# Nanobody variants against a coral Werner syndrome helicase-like protein

The target is Werner syndrome ATP-dependent helicase-like isoform X2 from Orbicella faveolata, possibly a single domain of it.

Target sequence: MPAATQHKPVIDKKELELQGSLYSTLMRLRTELSHSLDCPPYMIATNKILLDIAKHRPTTTGSLLKVDGVSERQCERFGEQLVNCVATFCKENELDADMFKDQTDSGNATDTKVIFSVL

Starting nanobody, numbered sequentially along the chain: QVQLVESGGGLAKPGGSLRLSCVATGTIFKLLHMGWYRQAPGKDRELVAEINNDGTTNYADSVKGRFTISRDDAKNAVYLQMSDLKSEDTAVYYCNILGIVTIDDDLDLGEYWGQGTRVTVSS

Backbone model:
């Protein structure tokens, strides 16, 4: 279990500003993908999905599927580009990544694996 | 708890100008990302312009050089100056913001849309 803390970013203004910066970066990526793939932006990800990505910072397609509303089809089509953007942002800004509440994998024998999948 | 009030739409002639305004009200600590989108009849909603917390801007290719986004953080406002208007600019324009807001006495991010303001460009 990474850091043993389930992050609740209720107080740290710097954290919220970084989430906002990642959100803006993801919106720009969505625009680029929408243009290059000639598809509507909502098919790539809704604004709500991008906001949740900015908060949880998935860096693998497996983690991306944990974001509410992300389908396997979206993940297959756009997932690598989305998670690579997140991973780069997190590395450049020294942010924790893959910040999901422990679901069924808290008992996973590879515990601390969510954080390990990031770093 | 946050409301967006858009204004400035209306009828314009080709080559004319309009200035859209969007003012956010409510329990807002800080506005981070702001943008203008538009939706023409029979088309999907598309980004027109956006401005980040650090002032970095991005524009759709179709409006570069004609439209300018700006922000006034003291007024919690975002603007779209539209110049050299064309018939293809006819659409409903929507304000969109991301901000740090108060939710149940805690700070968190919130994402909000305006109800839209219509811009019609015709001779």
């Amino acid at each position: 279990m990474p850091a043993a803390t389930q992050h609740k970013p209720v107080i740290d203004k710097k954290e919220l500003e970084l989430q906002g910066s990642l959100y803006s970066t993801l919106m720009r990526l969505r625009t680029e993908l929408s243009h290059s793939l000639d598809c509507p932006p909502y098919m790539i990800a809704t604004n709500k999905i991008l906001l949740d990505i900015a908060k949880h910072r998935p860096t693998t397609t497996g983690s991306l599927l944990k974001v509410d509303g992300v389908s396997e089809r979206q993940c297959e089509r756009f997932g690598e580009q989305l998670v690579n953007c997140v991973a780069t942002f997190c590395k450049e800004n020294e942010l924790d990544a893959d910040m999901f509440k422990d679901q069924t994998d808290s008992g996973n024998a590879t515990d601390t694996k969510v954080i390990f999948s990031v770093l | 708890q946050v409301q967006l009030v858009e204004s400035g739409g209306g009828l314009a002639k080709p080559g004319g100008s309009l200035r859209l305004s969007c003012v956010a009200t409510g329990t807002i600590f800080k506005l981070l990302h702001m943008g203008w989108y538009r939706q023409a009849p029979g088309k999907d909603r598309e980004l027109v312009a956006e401005i980040n917390n650090d002032g970095t801007t991005n524009y759709a290719d179709s409006v570069k050089g004609r439209f300018t986004i700006s922000r006034d953080d003291a007024k919690n406002a975002v603007y779209l100056q539209m110049s050299d208007l064309k018939s293809e600019d006819t659409a409903v324009y929507y304000c969109n913001i991301l901000g740090i807001v108060t939710i149940d006495d805690d700070l968190d991010l919130g994402e909000y849309w305006g109800q839209g303001t219509r811009v019609t460009v015709s001779s």

Every structure and every effect on binding described here is a computed prediction, not a measurement.

## CDR3 and CDR2

The first variant changes the binder from D to E at position 106 and L to D at position 109, both in CDR3. D106 has no stable partner, while L109 lies against target L16, Q19, L51 and K55. Predicted affinity falls sharply, and the starting design remains the baseline. No reliable binding pose emerges. A carboxylate probably suits the largely nonpolar site of L109 poorly, though neither substitution is tested alone.

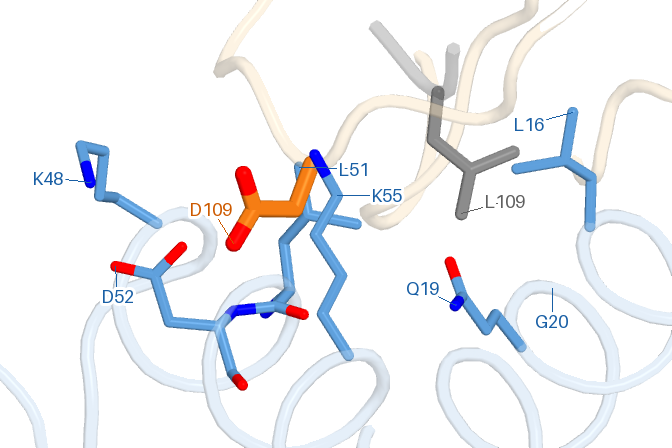
L to D at position 109, overlaid on the baseline pose near target L16, Q19, L51 and K55, with the old side chain gray, the new one orange and target residues blue. Throughout, dashed lines are the polar contacts of just the one model drawn; the discussion ignores those that don't recur across predictions.

Next come N to D at position 52 in CDR2 and D to R at position 106. N52 hydrogen bonds to target S24, and D106 makes no lasting contact. The pair is predicted to improve binding and enters the baseline. D52 only grazes S24, and R106 brushes target K8 and P9. Such faint contacts do not explain the gain.

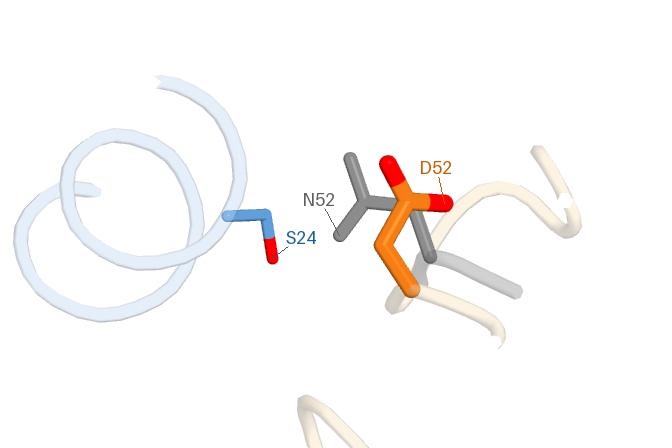
N to D at position 52, beside target S24.

A CDR3 variant combines L to Y at position 107, D to E at position 108 and L to R at position 109. L107 rests on target K13, D108 forms a salt bridge with target K55, and L109 fills the patch around target L16 and L51. This is expected to reduce affinity greatly, so the baseline stands. The binder cannot be placed with confidence. Arginine may be unwelcome on a nonpolar patch beside a lysine, but the other substitutions could contribute.

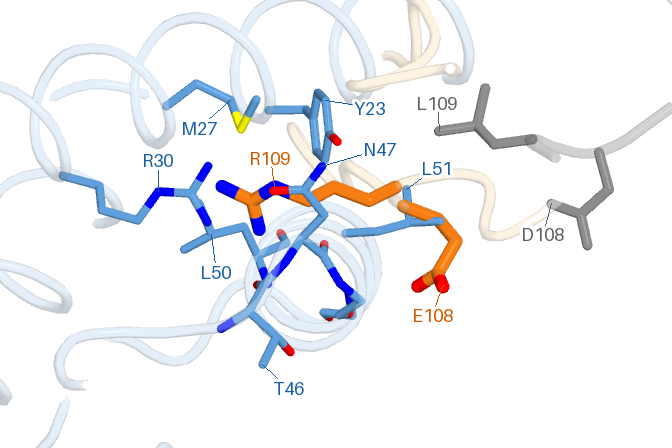
L to R at position 109 and D to E at position 108, overlaid on the baseline pose with target Y23, N47, K48 and L51.

Elsewhere in CDR3, L to W at position 98 accompanies I to V at position 100. L98 sits against target Y23 and L51, and I100 against target L16. Predicted affinity drops steeply, and neither is kept. Without a dependable pose, one can only infer that tryptophan crowds its site or that the shorter valine covers L16 less well.

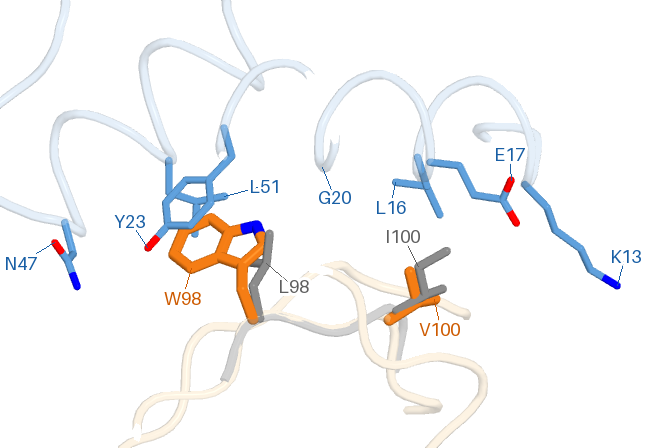
L to W at position 98 and I to V at position 100, overlaid on the baseline pose near target L16, Y23 and L51.

## The loops around target E17, S24 and N47

The next variant carries K to T at position 30 and H to R at position 33, both in CDR1, with L to V at position 98. K30 forms a salt bridge with target E17. H33 nestles against target Y23, S24 and M27 and hydrogen bonds to S24, while L98 meets target Y23 and L51. The set is predicted to impair binding severely and is dropped. No credible pose results. Arginine may fit badly where the compact histidine ring sits, although the effects cannot be separated.

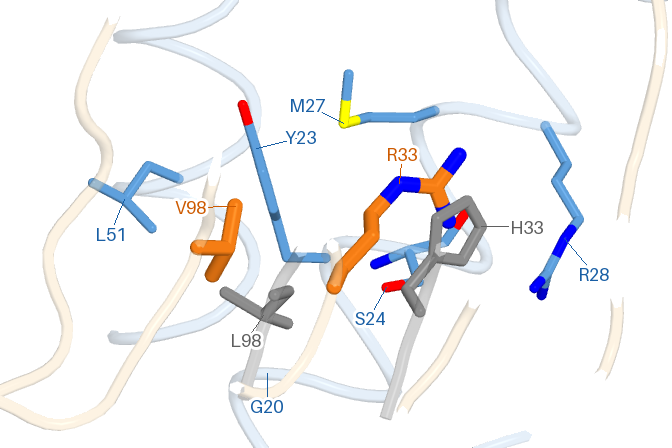
H to R at position 33 and L to V at position 98, with target Y23, S24, M27 and L51.

T to Q at position 57 in CDR2 comes with E to T at position 111 in CDR3. T57 has no regular contact, and E111 hydrogen bonds to target N47. Predicted affinity falls, leaving the baseline unchanged. Q57 finds no partner either, and T111 leans on target L51 instead of bonding to N47. Threonine is plausibly too short to keep that bond.

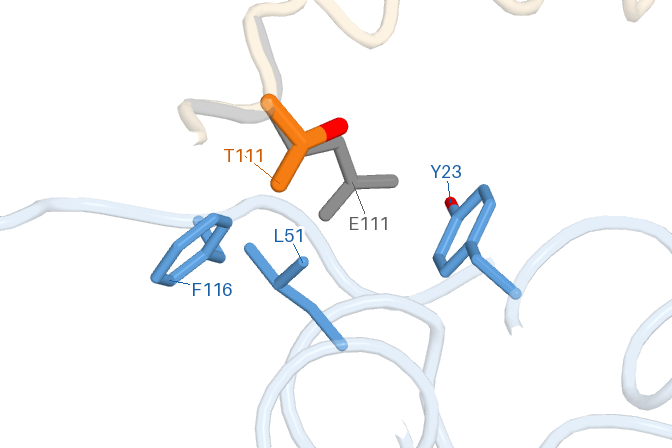
E to T at position 111, with the baseline binder overlaid on the variant's pose near target Y23, L51 and F116.

Another variant makes F to Y at position 29 in CDR1, D to N at position 52 and D to E at position 108. F29 lies on target K13, D52 skims target S24, and D108 pairs with target K55. A large reduction in affinity is expected, and the baseline holds. Y29 contacts and hydrogen bonds to target K13 and E17, and N52 bonds to S24, including its backbone. However, E108 leaves K55 and merely grazes target L16, while binder H33 loses its hold on S24. The new bonds apparently cannot repay these losses.

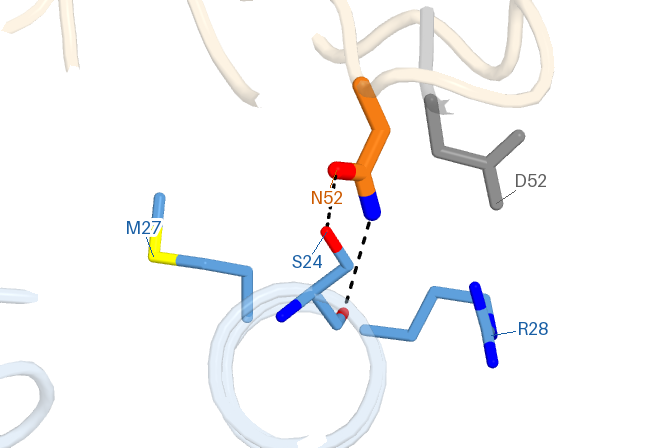
D to N at position 52, with target S24, M27 and R28.

Within CDR2, D to W at position 52 is paired with T to S at position 56. D52 lightly touches target S24, and T56 has no consistent partner. Predicted affinity falls a long way, and both are discarded. W52 presses against target S24 and R28, S56 hydrogen bonds to R28, and binder I100 reaches target E17. Yet binder H33 loses target Y23 and S24, hydrogen bond included, suggesting that the bulky indole displaces a more valuable neighbor.

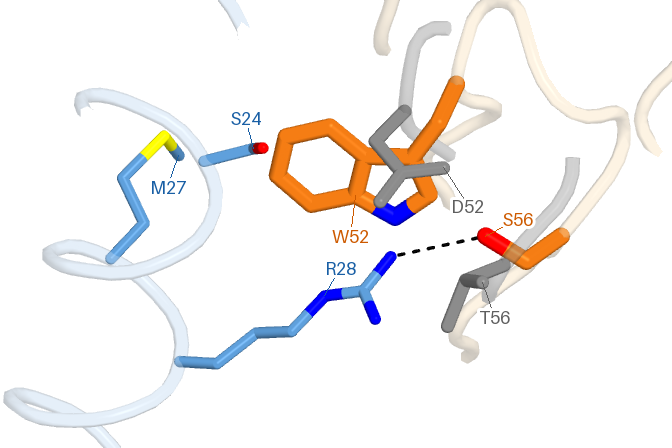
D to W at position 52 and T to S at position 56, with target S24, M27 and R28.

## The surface around target K13, L16 and K55

I to N at position 100 and D to W at position 108 replace the residues that cover target L16 and pair with target K55. The variant is predicted to impair binding greatly and is set aside. It has no trustworthy pose. A likely reason is that asparagine puts a polar group against leucine while tryptophan removes the charge that complements lysine.

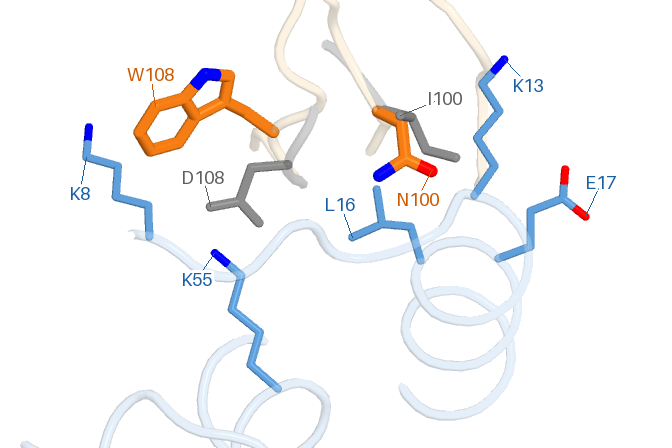
D to W at position 108 and I to N at position 100, overlaid on the baseline pose near target K13, L16 and K55.

The following variant has T to W at position 56, D to I at position 108 and L to F at position 109. T56 lacks a stable contact, D108 bridges to target K55, and L109 touches target L16, Q19, L51 and K55. Predicted affinity plunges, so the baseline stays. The pose is again uncertain. Extra hydrophobic bulk seems a poor replacement for matched charge and shape, though no single substitution can be blamed.

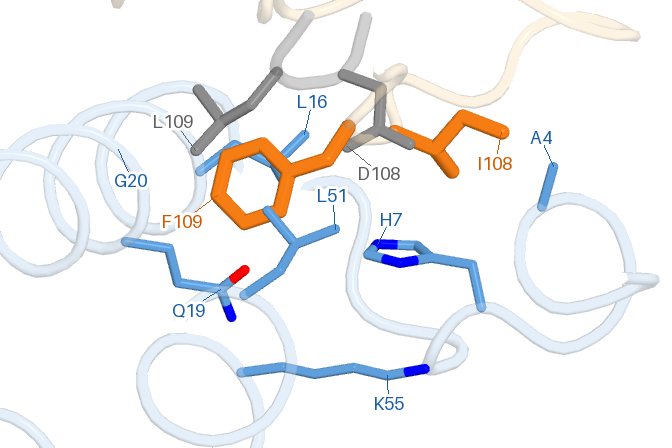
L to F at position 109 and D to I at position 108, with target L16, Q19, L51 and K55.

F to D at position 29 and L to Q at position 107 both alter residues resting on target K13. Together they are expected to enhance affinity, and both join the baseline. D29 has no steady partner, Q107 brushes target I11, K13 and L16, and binder I100 now lies against K13. Polar side chains may suit the surroundings of this lysine better, but the contacts give only a partial explanation.

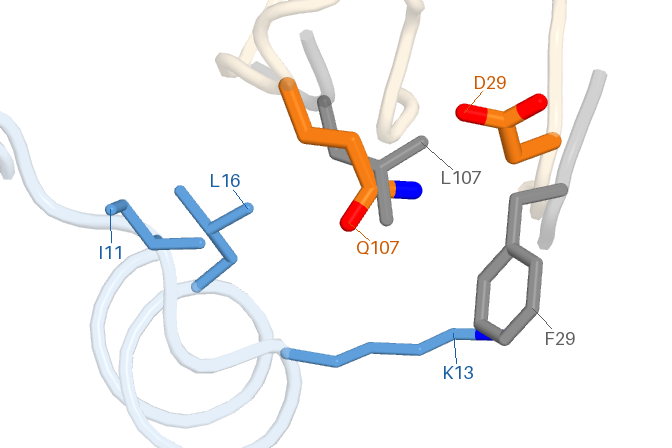
L to Q at position 107 and F to D at position 29, with target I11, K13 and L16.

## CDR1 at target E17, and the other loops

K to L at position 30, D to L at position 52 and I to V at position 100 arrive together. In the current baseline, K30 lies along target E17 in a salt bridge, D52 touches target S24 and now bridges to target R28, and I100 covers target K13 and L16. Predicted affinity falls heavily, and none is retained. L30 and L52 still touch E17 and S24, respectively, but the salt bridges vanish, and V100 keeps only L16. Binder H33 again loses target Y23 and S24, which may matter as much as the lost charges.

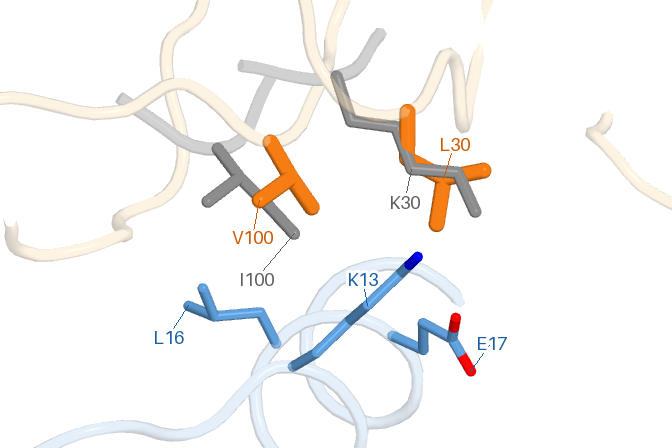
I to V at position 100 and K to L at position 30, with target K13, L16 and E17.

A variant spanning all three loops has L to Q at position 32, N to A at position 53 and G to L at position 110. L32 rests on target E17, N53 scarcely reaches it, and G110 has no persistent contact. It is predicted to improve binding and becomes the baseline. Q32 contacts target E17 and G20 and hydrogen bonds to the E17 backbone, A53 has no stable partner, and L110 grazes target K55. Binder I100 shifts from target K13 to E17, binder L109 loses target L16, and binder N96 loses a hydrogen bond to target N47. The glutamine's backbone bond is a plausible, unisolated source of the gain.

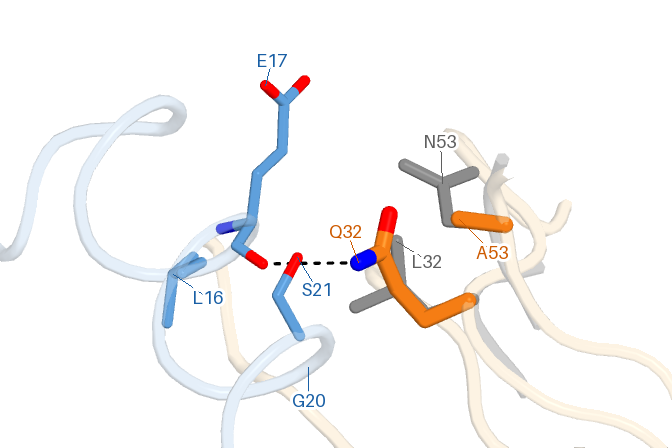
L to Q at position 32 and N to A at position 53, with target L16, E17, G20 and S21.

Next, K to Y at position 30 joins Q to D at position 107. K30 touches target K13 and bridges to target E17, while Q107 skims target K13 and L16. This is expected to reduce affinity and is not carried forward. Y30 lies on E17 without a salt bridge, D107 contacts K13, and binder D29 gains a salt bridge to K13. Binder E111 loses its hydrogen bond to target N47, which may contribute to the decline.

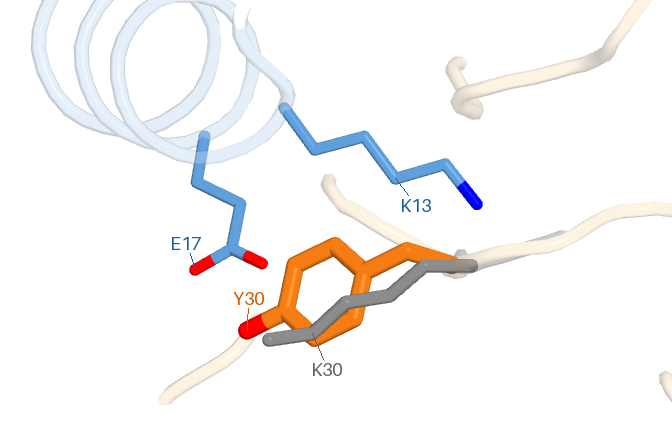
K to Y at position 30, with target K13 and E17.

L to F at position 98 is combined with L to P at position 109. L98 contacts target Y23 and L51, while L109 contacts target Q19 and L51 and hydrogen bonds through its backbone to target K55. Predicted affinity falls drastically, and the baseline is kept. No convincing pose is found. Proline may distort the backbone that meets K55, and phenylalanine may fit the leucine site poorly.

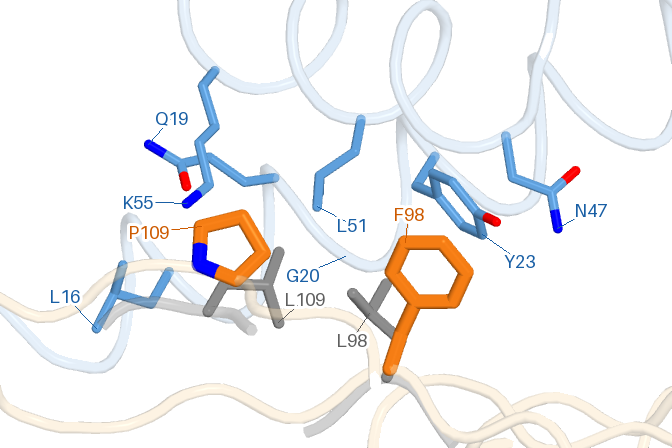
L to P at position 109 and L to F at position 98, overlaid on the baseline pose near target Q19, Y23, L51 and K55.

K to P at position 30 comes with N to S at position 58 in CDR2. K30 engages target K13 and E17, and N58 just reaches target T31. Predicted affinity is essentially unchanged, and the baseline stays. P30 touches K13 but not E17, and S58 has no stable contact. The salt bridge to E17 therefore appears dispensable, at least in this pairing.

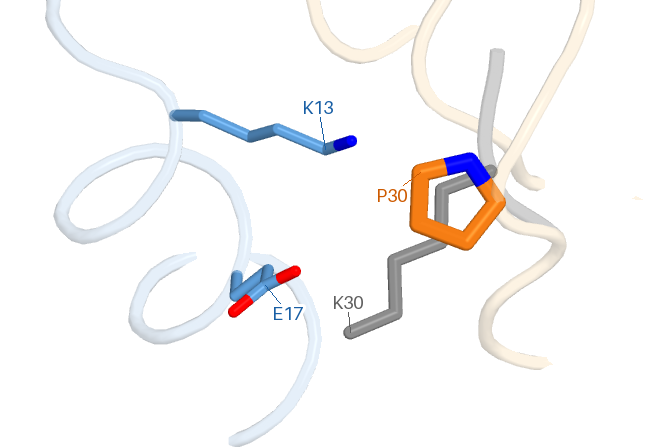
K to P at position 30, with target K13 and E17.

## The whole interface

The best design carries F to D at position 29, L to Q at position 32, N to D at position 52, N to A at position 53, D to R at position 106, L to Q at position 107 and G to L at position 110. Its predicted binding is far better than that of the start, and its interface is modelled with confidence.

Final nanobody: QVQLVESGGGLAKPGGSLRLSCVATGTIDKLQHMGWYRQAPGKDRELVAEIDADGTTNYADSVKGRFTISRDDAKNAVYLQMSDLKSEDTAVYYCNILGIVTIDDRQDLLEYWGQGTRVTVSS

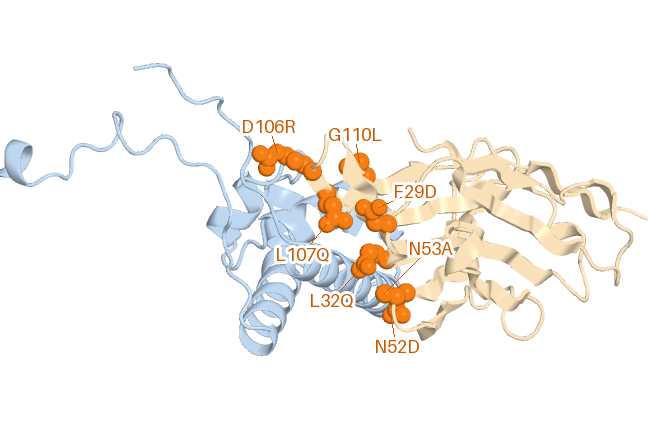
The final complex, with the target pale blue, the binder pale orange and side chains that differ from the start as orange spheres.

The predictions favor medium-sized aliphatic side chains in CDR3: L98 on target Y23 and L51, I100 on target L16 and E17, and L109 on target Q19 and L51, its backbone bonded to target K55. They also favor histidine at position 33, seated against target Y23, S24 and M27. Around these, they favor aspartates at positions 52 and 108 opposite target R28 and K55, glutamine at position 32 for the target E17 backbone, and glutamate at position 111 for target N47. Binder framework residues Y37 and D44 hydrogen bond to target N47 and Y42, respectively, but are never varied.

Binder positions 29 and 107 accept polar residues, and position 30 can do without lysine. The predictions disfavor variants with charge, aromatic bulk or proline at position 109, resized or polar replacements in the aliphatic pair at 98 and 100, or loss of aspartate at 108. They also disfavor new contacts that come at the cost of binder H33's hold on target S24. Because every variant combines substitutions, these preferences are inferences from recurring patterns.